A nanobody against a nucleotidyltransferase family protein from Cyanophyceae

The target is a nucleotidyltransferase family protein from Cyanophyceae, and the binder is a nanobody. The site posed a mixed chemical problem: greasy aromatic side chains lay beside charged ones, so a binder had to cover the first while pairing with the second. All structures and outcomes here were computed, and no binding was measured.

Target sequence: MVLTAIAQLAPAYPLVERVYLFGSVTQADRFHTNSDIDVAVEGTDAGTYFAFWRDLERLCFNWIIDLREINTPSHFTETIKQQGELVYERPDLAA
Starting nanobody: QVQLQESGGGLVQPGGSLRLSCTASESISSFFVMGWYRQISGKERELVARIYIDPSATDYSDSVKGRFTITRDNTKNTVYLQMNSLKRGDTAVYYCNARPLSPRVSESIWGQGTQVTVSS

This is the structural model for those sequences.
């Protein structure tokens, strides 16, 4: 469900460069039916971030999406890129 | 730390009404979205209603459309859920949820829950 939603939405947002899943949704033994879905997005400005977040929640009915912006390098950003699952990359970056 | 306090739950007969309140410990203008979810015993947590703060917009689950209304009062830092024409199937623990208006922090904030029981 969330993978289908990301694949459907991300191409409509030209600023979105990459989308990752992280946290319990990537860990089968830790993900529960009441878990929030942790998603990270790279490349957004503020307007795109909130629009993408709203659209994701509307497509993933009943799930809480915790959307994190990872535009600025940090320990958090590196952890996401190391431990998370890349689920979308803009075609011009995938070369 | 931001806290959410729910109130207004209770026991009501079918067809009755209740109003739930969720009061935040800081201005709700600092949130992207606030809303109500419910946990019916033996079922998964589900969305009831949510309100995006700016620009303002609302979403309702199909099961409550036309019966429940979510509103807000920024001066009281409170979001309300007016529940009309209550049915036995609405019996659940109702939770308030808020997500911060911050591009780098999206951590959900949950209240402790308030029980709504619809019983004849």
């Amino acid at each position: 469900m969330v993978l289908t939603a990301i694949a459907q939405l991300a191409p409509a947002y030209p600023l979105v460069e990459r989308v990752y899943l992280f946290g319990s949704v990537t860990q089968a033994d830790r993900f529960h039916t009441n878990s929030d879905i942790d998603v990270a997005v790279e490349g957004t400005d503020a307007g795109t971030y909130f629009a993408f977040w709203r659209d994701l929640e509307r497509l993933c009915f009943n799930w809480i999406i915790d959307l994190r912006e990872i535009n600025t390098p940090s320990h958090f950003t590196e952890t996401i890129k190391q431990q998370g699952e890349l689920v979308y990359e803009r075609p011009d970056l995938a070369a | 730390q931001v806290q959410l306090q729910e109130s207004g739950g209770g026991l009501v007969q079918p067809g009755g009404s209740l109003r739930l309140s969720c009061t935040a410990s800081e201005s709700i203008s600092s949130f992207f979205v606030m809303g109500w979810y419910r946990q019916i015993s033996g079922k998964e947590r589900e969305l009831v209603a949510r309100i995006y703060i700016d620009p303002s917009a609302t979403d309702y689950s199909d099961s409550v459309k036309g019966r429940f209304t979510i509103t807000r009062d920024n001066t009281k830092n409170t979001v309300y859920l007016q529940m009309n024409s209550l049915k036995r199937g609405d019996t659940a623990v109702y939770y308030c949820n808020a997500r911060p208006l911050s591009p780098r922090v999206s951590e959900s904030i949950w209240g402790q829950g308030t029980q709504v029981t619809v019983s004849s």

Residues are numbered sequentially along each chain, not by an antibody scheme. On the target, one helix presented Tyr49, Phe50 and Trp53 close to Arg54, Glu57 and Arg58. A strand with Ile64 and Asp66 and a loop with Asn34 and Asp36 completed the site. In the starting model, the binder's Phe32 (CDR1) covered target Phe50, Trp53 and Arg54, while its Arg50 (CDR2) and Arg99 (CDR3) formed salt bridges with target Glu57. This design was the first baseline, the running best against which each mutant was compared.

1. The first mutant carried Arg50His/Ser102His/Ser106Arg. In the baseline, Arg50 paired with target Glu57, the backbone of Ser102 hydrogen-bonded to target Tyr49, and Ser106 packed on target Trp53 and Asp66 while its side chain hydrogen-bonded to the backbone of Leu67. The combination is predicted to be damaging, so the baseline stayed. The model gave no dependable placement for the new side chains. One likely factor is that histidine is shorter than arginine and less reliably charged, a poorer partner for Glu57.

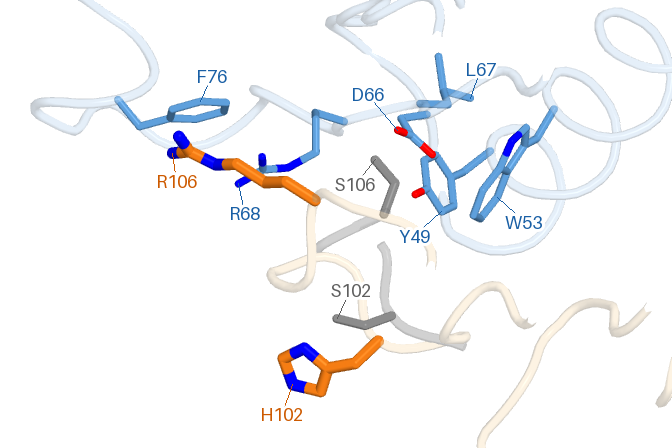
Ser106Arg and Ser102His laid onto the earlier design's pose, near target Tyr49, Trp53, Asp66, Leu67, Arg68 and Phe76; old side chains are gray, new ones orange and target residues blue. Here and below, any dashes link polar atoms that lie close in one sampled model; some don't hold up in repeat predictions, and the text doesn't count them.

2. The next mutant combined Tyr52Phe/Ser56Pro in CDR2 with Pro103Ile in CDR3. Tyr52 had packed on target Arg54 and Pro103 on target Tyr49, while Ser56 had no steady contact. Predicted binding is stronger, and all three mutations entered the baseline. Phe52 now packed on target Arg54, Glu57 and Arg58, and Ile103 on Ala46, Tyr49, Phe50 and Glu69; Pro56 came only marginally near Arg54. Hydrogen bonds from the Arg104 backbone to target Arg68 and from Ser108 to target Asp36 were lost. The broader nonpolar contact of Ile103 may have helped, but the three effects were not separated here.

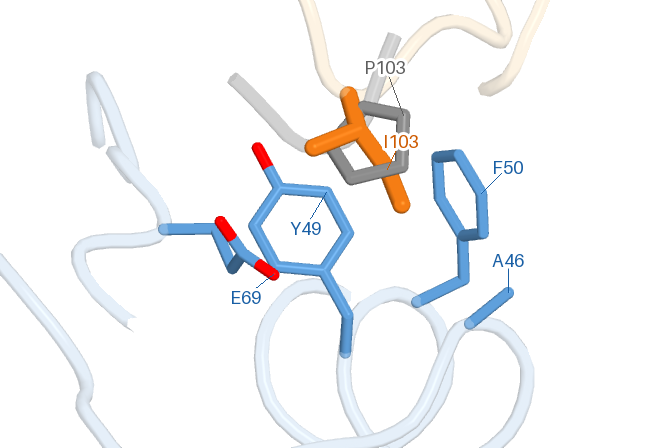
Pro103Ile beside target Ala46, Tyr49, Phe50 and Glu69.

3. Phe52Tyr/Ile103Pro/Ser108Gly was tried on this new baseline. Phe52 and Ile103 held the contacts just described, and Ser108 lay at the edge of target Ile64. The mutant is predicted to weaken binding, and the baseline was kept. No new contacts could be read with confidence. Proline offers less nonpolar surface than isoleucine, which may be part of the reason, though the mutations came together.

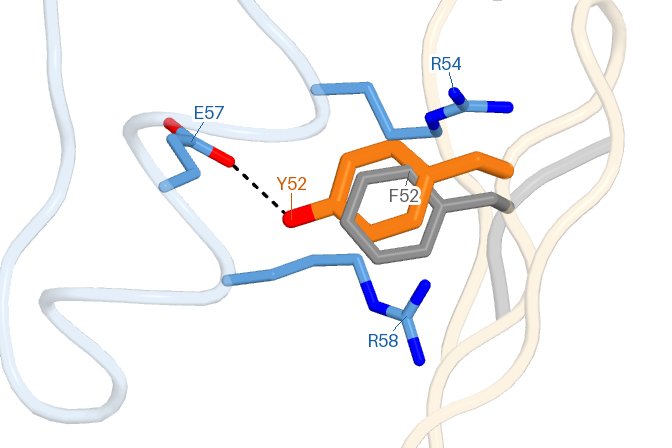
Phe52Tyr beside target Arg54, Glu57 and Arg58.

4. Arg50Ile/Asn97Ser/Arg99Lys altered both arginines that faced target Glu57. Arg50 packed on Glu57, formed a salt bridge with it and hydrogen-bonded to its backbone; Arg99 shared that salt-bridge partner and packed on target Trp53. Asn97 was only marginally near Ile64. Predicted binding is far weaker, and the baseline was unchanged. The interface could not be placed reliably. Isoleucine has no charge to offer Glu57, a probable contributor, but the shares of the three mutations are unknown.

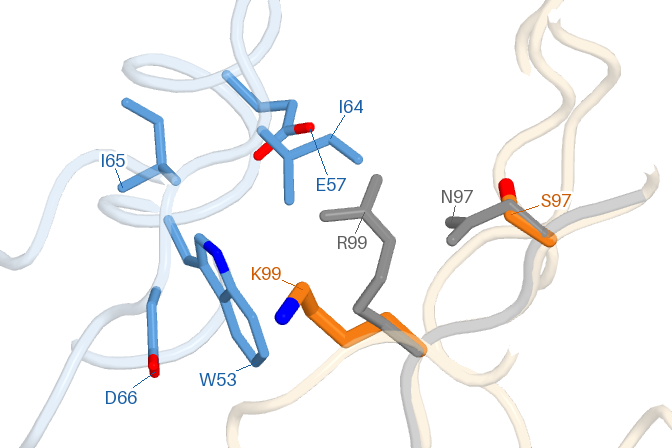
Arg99Lys and Asn97Ser laid onto the earlier design's pose, near target Trp53, Glu57, Ile64, Ile65 and Asp66.

5. Phe52Gln/Leu101Phe/Ile103Thr changed three nonpolar residues. Phe52 covered target Arg54, Glu57 and Arg58; Leu101 packed on Phe50; Ile103 packed on Ala46, Tyr49, Phe50 and Glu69. This mutant is predicted to be damaging and was not carried forward. Its contacts were too uncertain to interpret. Glutamine and threonine are more polar than the residues they replaced, which perhaps suited the greasy part of the site less well.

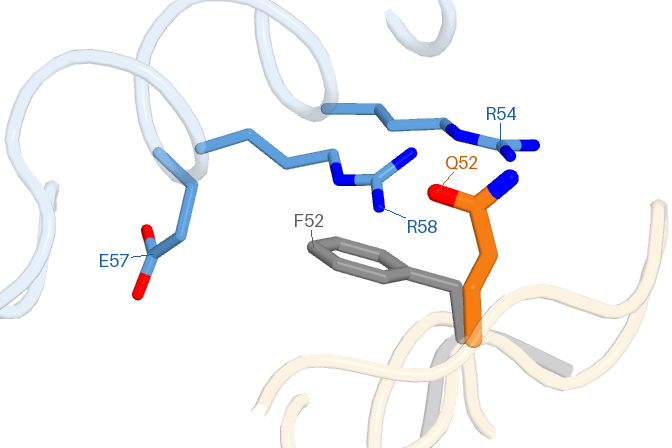
Phe52Gln laid onto the earlier design's pose, near target Arg54, Glu57 and Arg58.

6. Thr58Ile was tested alone. Thr58, in CDR2, made only marginal contact with target Arg58. The mutation is predicted to be tolerated, with binding about the same, and the baseline was retained. Ile58 stayed just as marginal. Nearby, Pro55 gained packing on target Ala51, Ala57 gained packing on Arg58, and the Pro56 backbone gained a hydrogen bond to Arg54. A residue at the edge of the contact probably has little influence by itself.

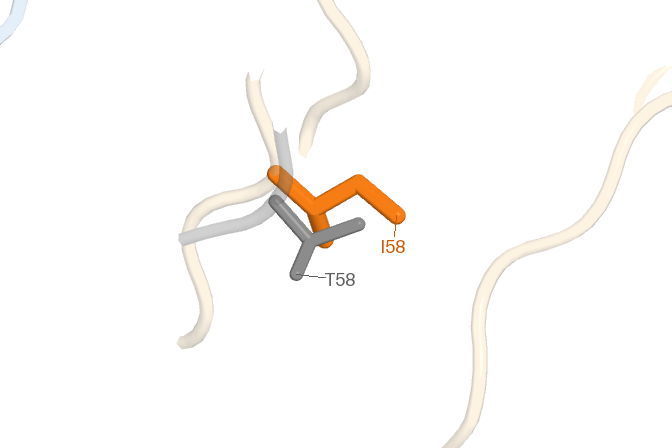
Thr58Ile, with no target residue close enough to be drawn.

7. Leu101Ile, also single, changed a CDR3 residue that packed on target Phe50. Predicted binding is weaker, and Leu101 remained in the baseline. Ile101 still packed on Phe50, while Ile103 lost its contact with target Glu69. Leucine and isoleucine match in size and polarity, so the difference may lie in side-chain shape; the contacts alone do not settle it.

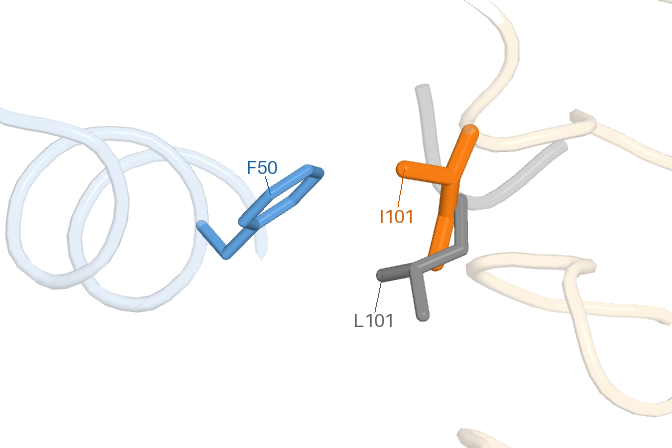
Leu101Ile beside target Phe50.

8. Ile103Pro was then tested by itself. Ile103 packed on target Ala46, Tyr49, Phe50 and Glu69. The mutation is predicted to weaken binding, so isoleucine stayed. Pro103 kept only Tyr49. Asp59 gained packing on target Arg58 and the Arg104 backbone regained its hydrogen bond to Arg68, but the Pro55 backbone lost its bond to Arg54. The narrower nonpolar contact at position 103 is the likeliest reason, and here no other mutation clouded the comparison.

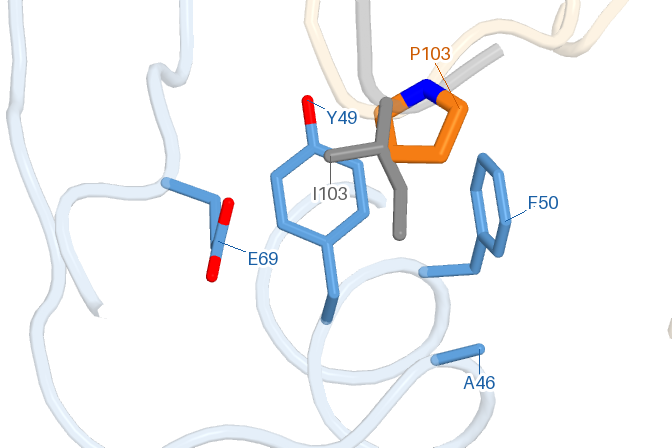
Ile103Pro beside target Ala46, Tyr49, Phe50 and Glu69.

9. Leu101Val shortened the side chain that packed on target Phe50. It is predicted to be damaging, and the baseline held. Val101 still reached Phe50. Backbone hydrogen bonds appeared from Ser102 to target Tyr49 and from Ile103 to Glu69, and Ser106 packed on Asp66; lost were Ile103's packing on Tyr49 and the Pro55 backbone bond to Arg54. Valine's smaller nonpolar surface may fill the space less well.

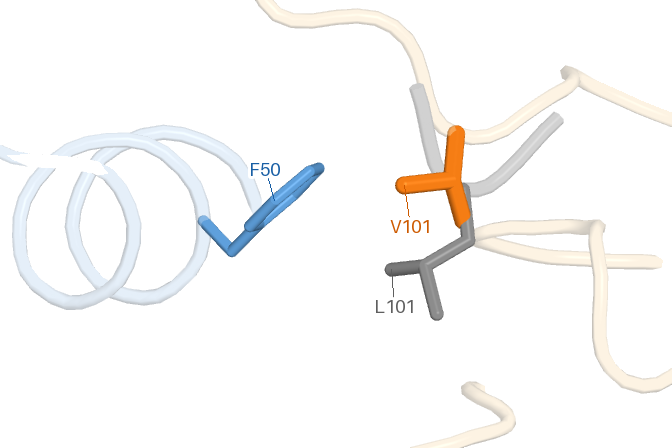
Leu101Val beside target Phe50.

10. Asn97Phe placed a large aromatic residue in CDR3 where Asn97 had been marginally near target Ile64. Predicted binding is weaker, and the mutation was dropped. Phe97 made no steady contact with the target. Arg99's side chain gained a hydrogen bond to the backbone of Ile65, while Phe52 lost its packing on Glu57. The added bulk was perhaps poorly accommodated.

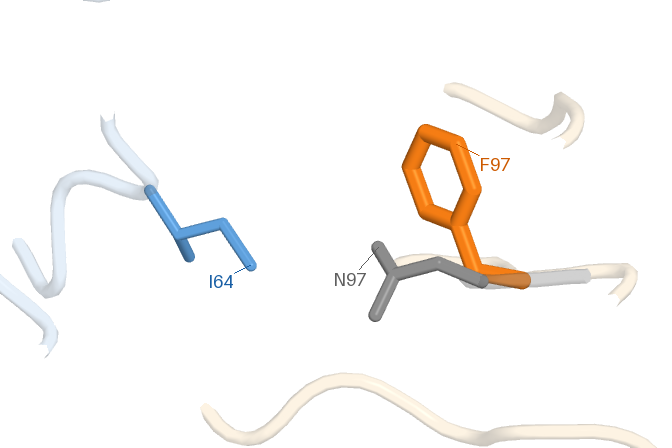
Asn97Phe near target Ile64.

11. Ser108Lys changed another CDR3 residue at the margin of target Ile64. The mutation is predicted to be damaging, leaving the baseline as it was. Lys108 had no trustworthy placement. A long, charged side chain may be a poor neighbor for nonpolar Ile64.

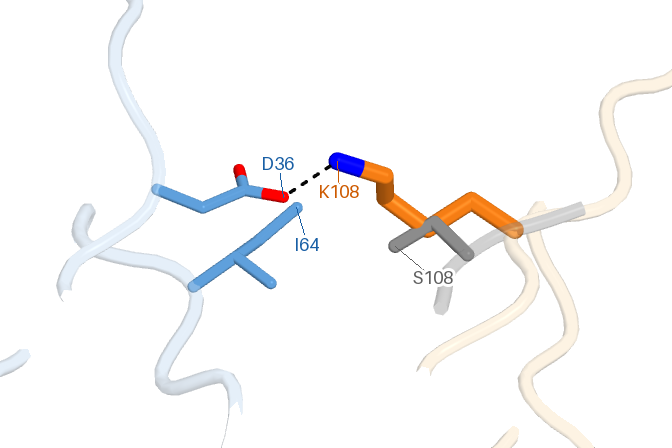
Ser108Lys near target Asp36 and Ile64.

12. Asp54Tyr/Thr58Ile/Arg104Gly joined two CDR2 mutations to one in CDR3. Asp54 and Arg104 had no steady contact, and Thr58 was marginal at target Arg58. The combination is predicted to be advantageous, and all three mutations joined the baseline. Tyr54 came marginally near Phe50, Gly104 near Tyr49, and Ile58 remained marginal. Pro55 now packed on Phe50 and Ala51 as well as Arg54, and the hydrogen bond to Arg54 passed from the Pro55 backbone to that of Pro56. Since Thr58Ile alone had been neutral, the gain probably depended on another mutation or on the combination.

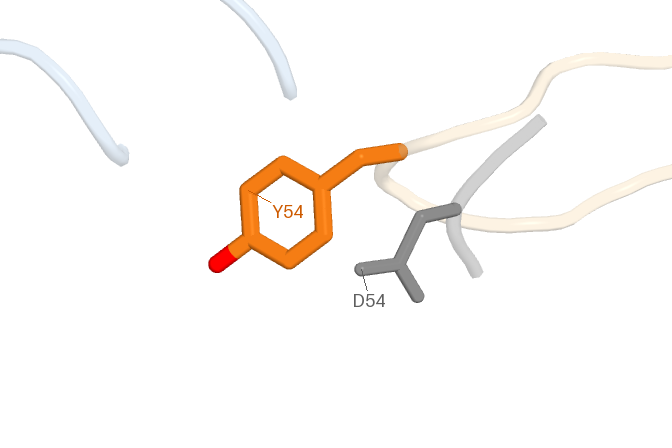
Asp54Tyr, with no target residue close enough to be drawn.

13. Pro100Met was a single CDR3 mutation at a residue marginally near target Trp53. Predicted binding is stronger, and Met100 was carried forward. It came near both Phe50 and Trp53, though still marginally, while Glu44 lost its packing on Thr33. Methionine's longer nonpolar side chain may suit these aromatic neighbors.

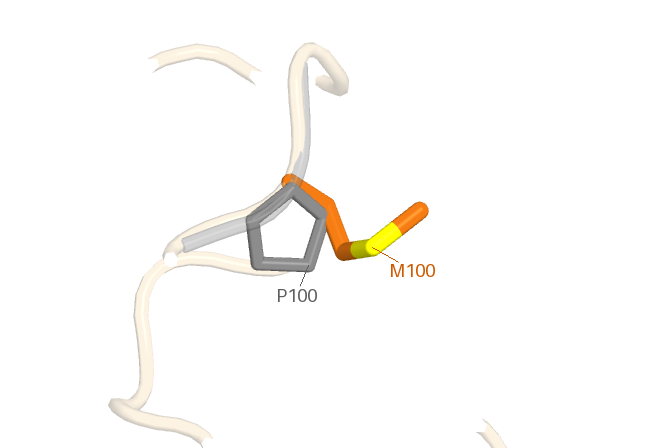
Pro100Met, with no target residue close enough to be drawn.

14. Leu101Ile was examined again, now on the updated baseline, where Leu101 still packed on target Phe50. Predicted binding is far weaker, and leucine was kept. Ile101 retained the Phe50 contact, and Glu44 moved its packing from target Asn34 to Thr33. These small changes do not explain so large a loss.

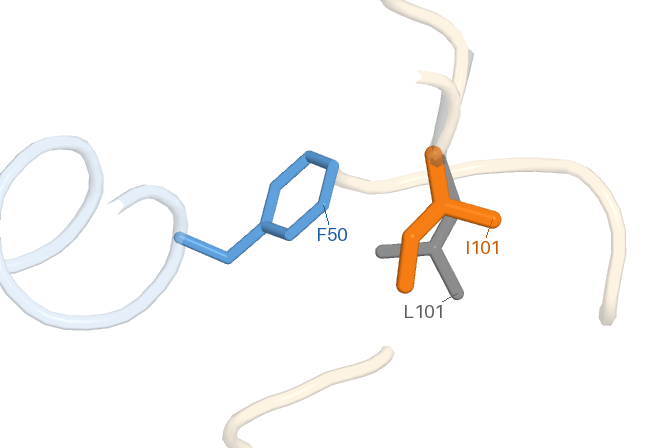
Leu101Ile on the updated baseline, beside target Phe50.

15. Phe32Tyr/Pro55Leu/Ser106Asp touched all three CDRs. Phe32 packed on target Phe50, Trp53 and Arg54; Pro55 on Phe50, Ala51 and Arg54; Ser106 packed on Trp53 and hydrogen-bonded to Asp66. The mutant is predicted to be severely damaging, and the baseline stood. No reliable interface emerged. Aspartate at position 106 would put a negative charge near negative Asp66, a plausible part of the problem.

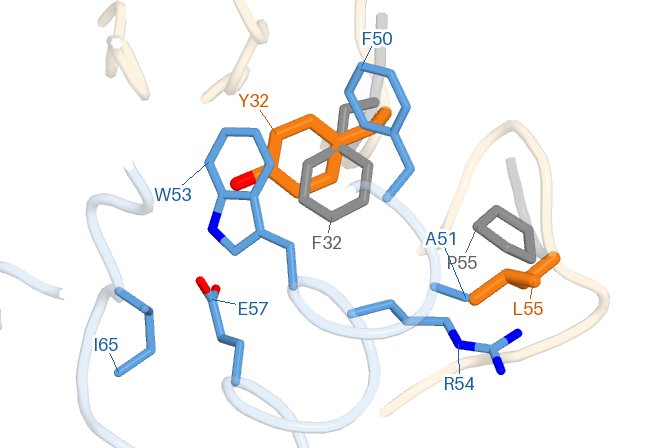
Pro55Leu and Phe32Tyr laid onto the earlier design's pose, near target Phe50, Ala51, Trp53, Arg54, Glu57 and Ile65.

16. Pro55Asp/Arg99Ile/Met100Glu followed. Pro55 held the contacts just listed, Arg99 packed on target Trp53 and Ile64 and formed a salt bridge with Glu57, and Met100 was marginal at Phe50 and Trp53. Predicted binding is far weaker, so none was adopted. The new side chains could not be placed confidently. Losing Arg99's positive charge opposite Glu57 probably hurt, although the mutations cannot be judged separately.

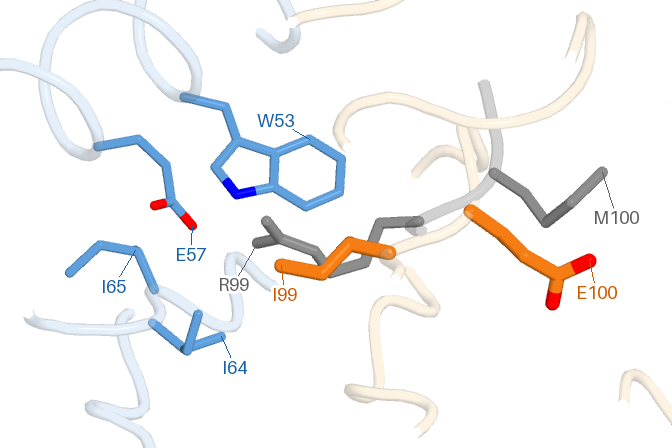
Arg99Ile and Met100Glu near target Trp53, Glu57, Ile64 and Ile65.

17. Phe32Asn/Ile103Leu/Ser106Lys changed residues with established contacts: Phe32 on target Phe50, Trp53 and Arg54; Ile103 on Ala46, Tyr49, Phe50 and Glu69; Ser106 on Trp53 and Asp66. The mutant is predicted to weaken binding greatly, and the baseline was retained. Asn32 kept only Trp53, Leu103 lost Glu69, and Lys106 packed on Tyr49 with a backbone hydrogen bond to Asp66. Val33 and Phe52 gained packing on Trp53, but Arg99 lost its own. Asparagine is smaller and more polar than phenylalanine, a likely contributor.

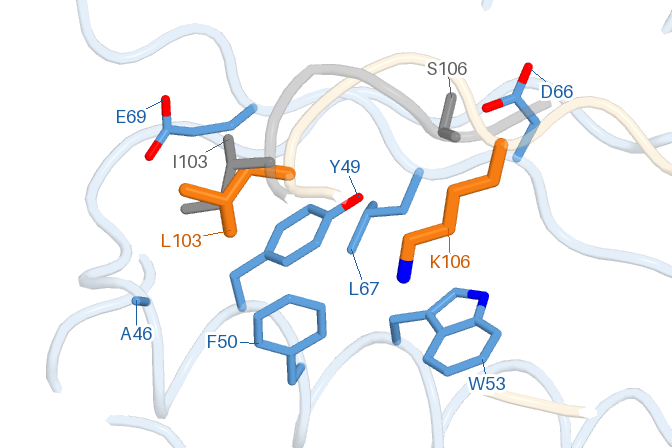
Ile103Leu and Ser106Lys near target Ala46, Tyr49, Phe50, Trp53, Asp66, Leu67 and Glu69.

The overall best was therefore the baseline set by Pro100Met. It differs from the start by Tyr52Phe/Asp54Tyr/Ser56Pro/Thr58Ile/Pro100Met/Pro103Ile/Arg104Gly, and its predicted binding is far stronger.

Final nanobody: QVQLQESGGGLVQPGGSLRLSCTASESISSFFVMGWYRQISGKERELVARIFIYPPAIDYSDSVKGRFTITRDNTKNTVYLQMNSLKRGDTAVYYCNARMLSIGVSESIWGQGTQVTVSS

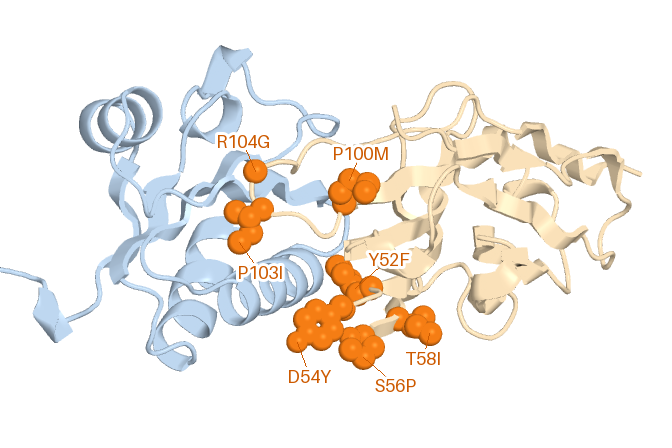
The whole final complex, with the target pale blue, the binder pale orange and the side chains that differ from the start as orange spheres.

What this target wants from a binder, as far as the predictions show, is nonpolar cover for its aromatic helix and positive charge facing Glu57. The clearest evidence concerns CDR3. At position 103, isoleucine is favored over proline; threonine and leucine appeared only in losing combinations. At position 101, leucine is favored over isoleucine and valine even though all three touch target Phe50, so a preserved contact does not guarantee preserved binding. At position 100, methionine is favored over proline.

Arginine at positions 50 and 99 supplies the charge for Glu57. Every replacement tried there came in a losing combination, so keeping both is prudent, not proven. The same caution applies to Phe32 and Pro55, which cover the aromatic helix and Arg54, and to small, neutral Ser106, which meets Trp53 and Asp66. Phenylalanine at position 52 belonged to a winning combination, while tyrosine and glutamine there belonged to losing ones. The framework also contributes, with Arg45 at target Asn34 and Asp36 and Leu47 at Phe61, but neither was varied.

The predictions advise against phenylalanine at position 97 and lysine at position 108. Position 58 appears permissive. The benefits of Tyr54, Pro56 and Gly104 remain tied to the combinations in which they arrived.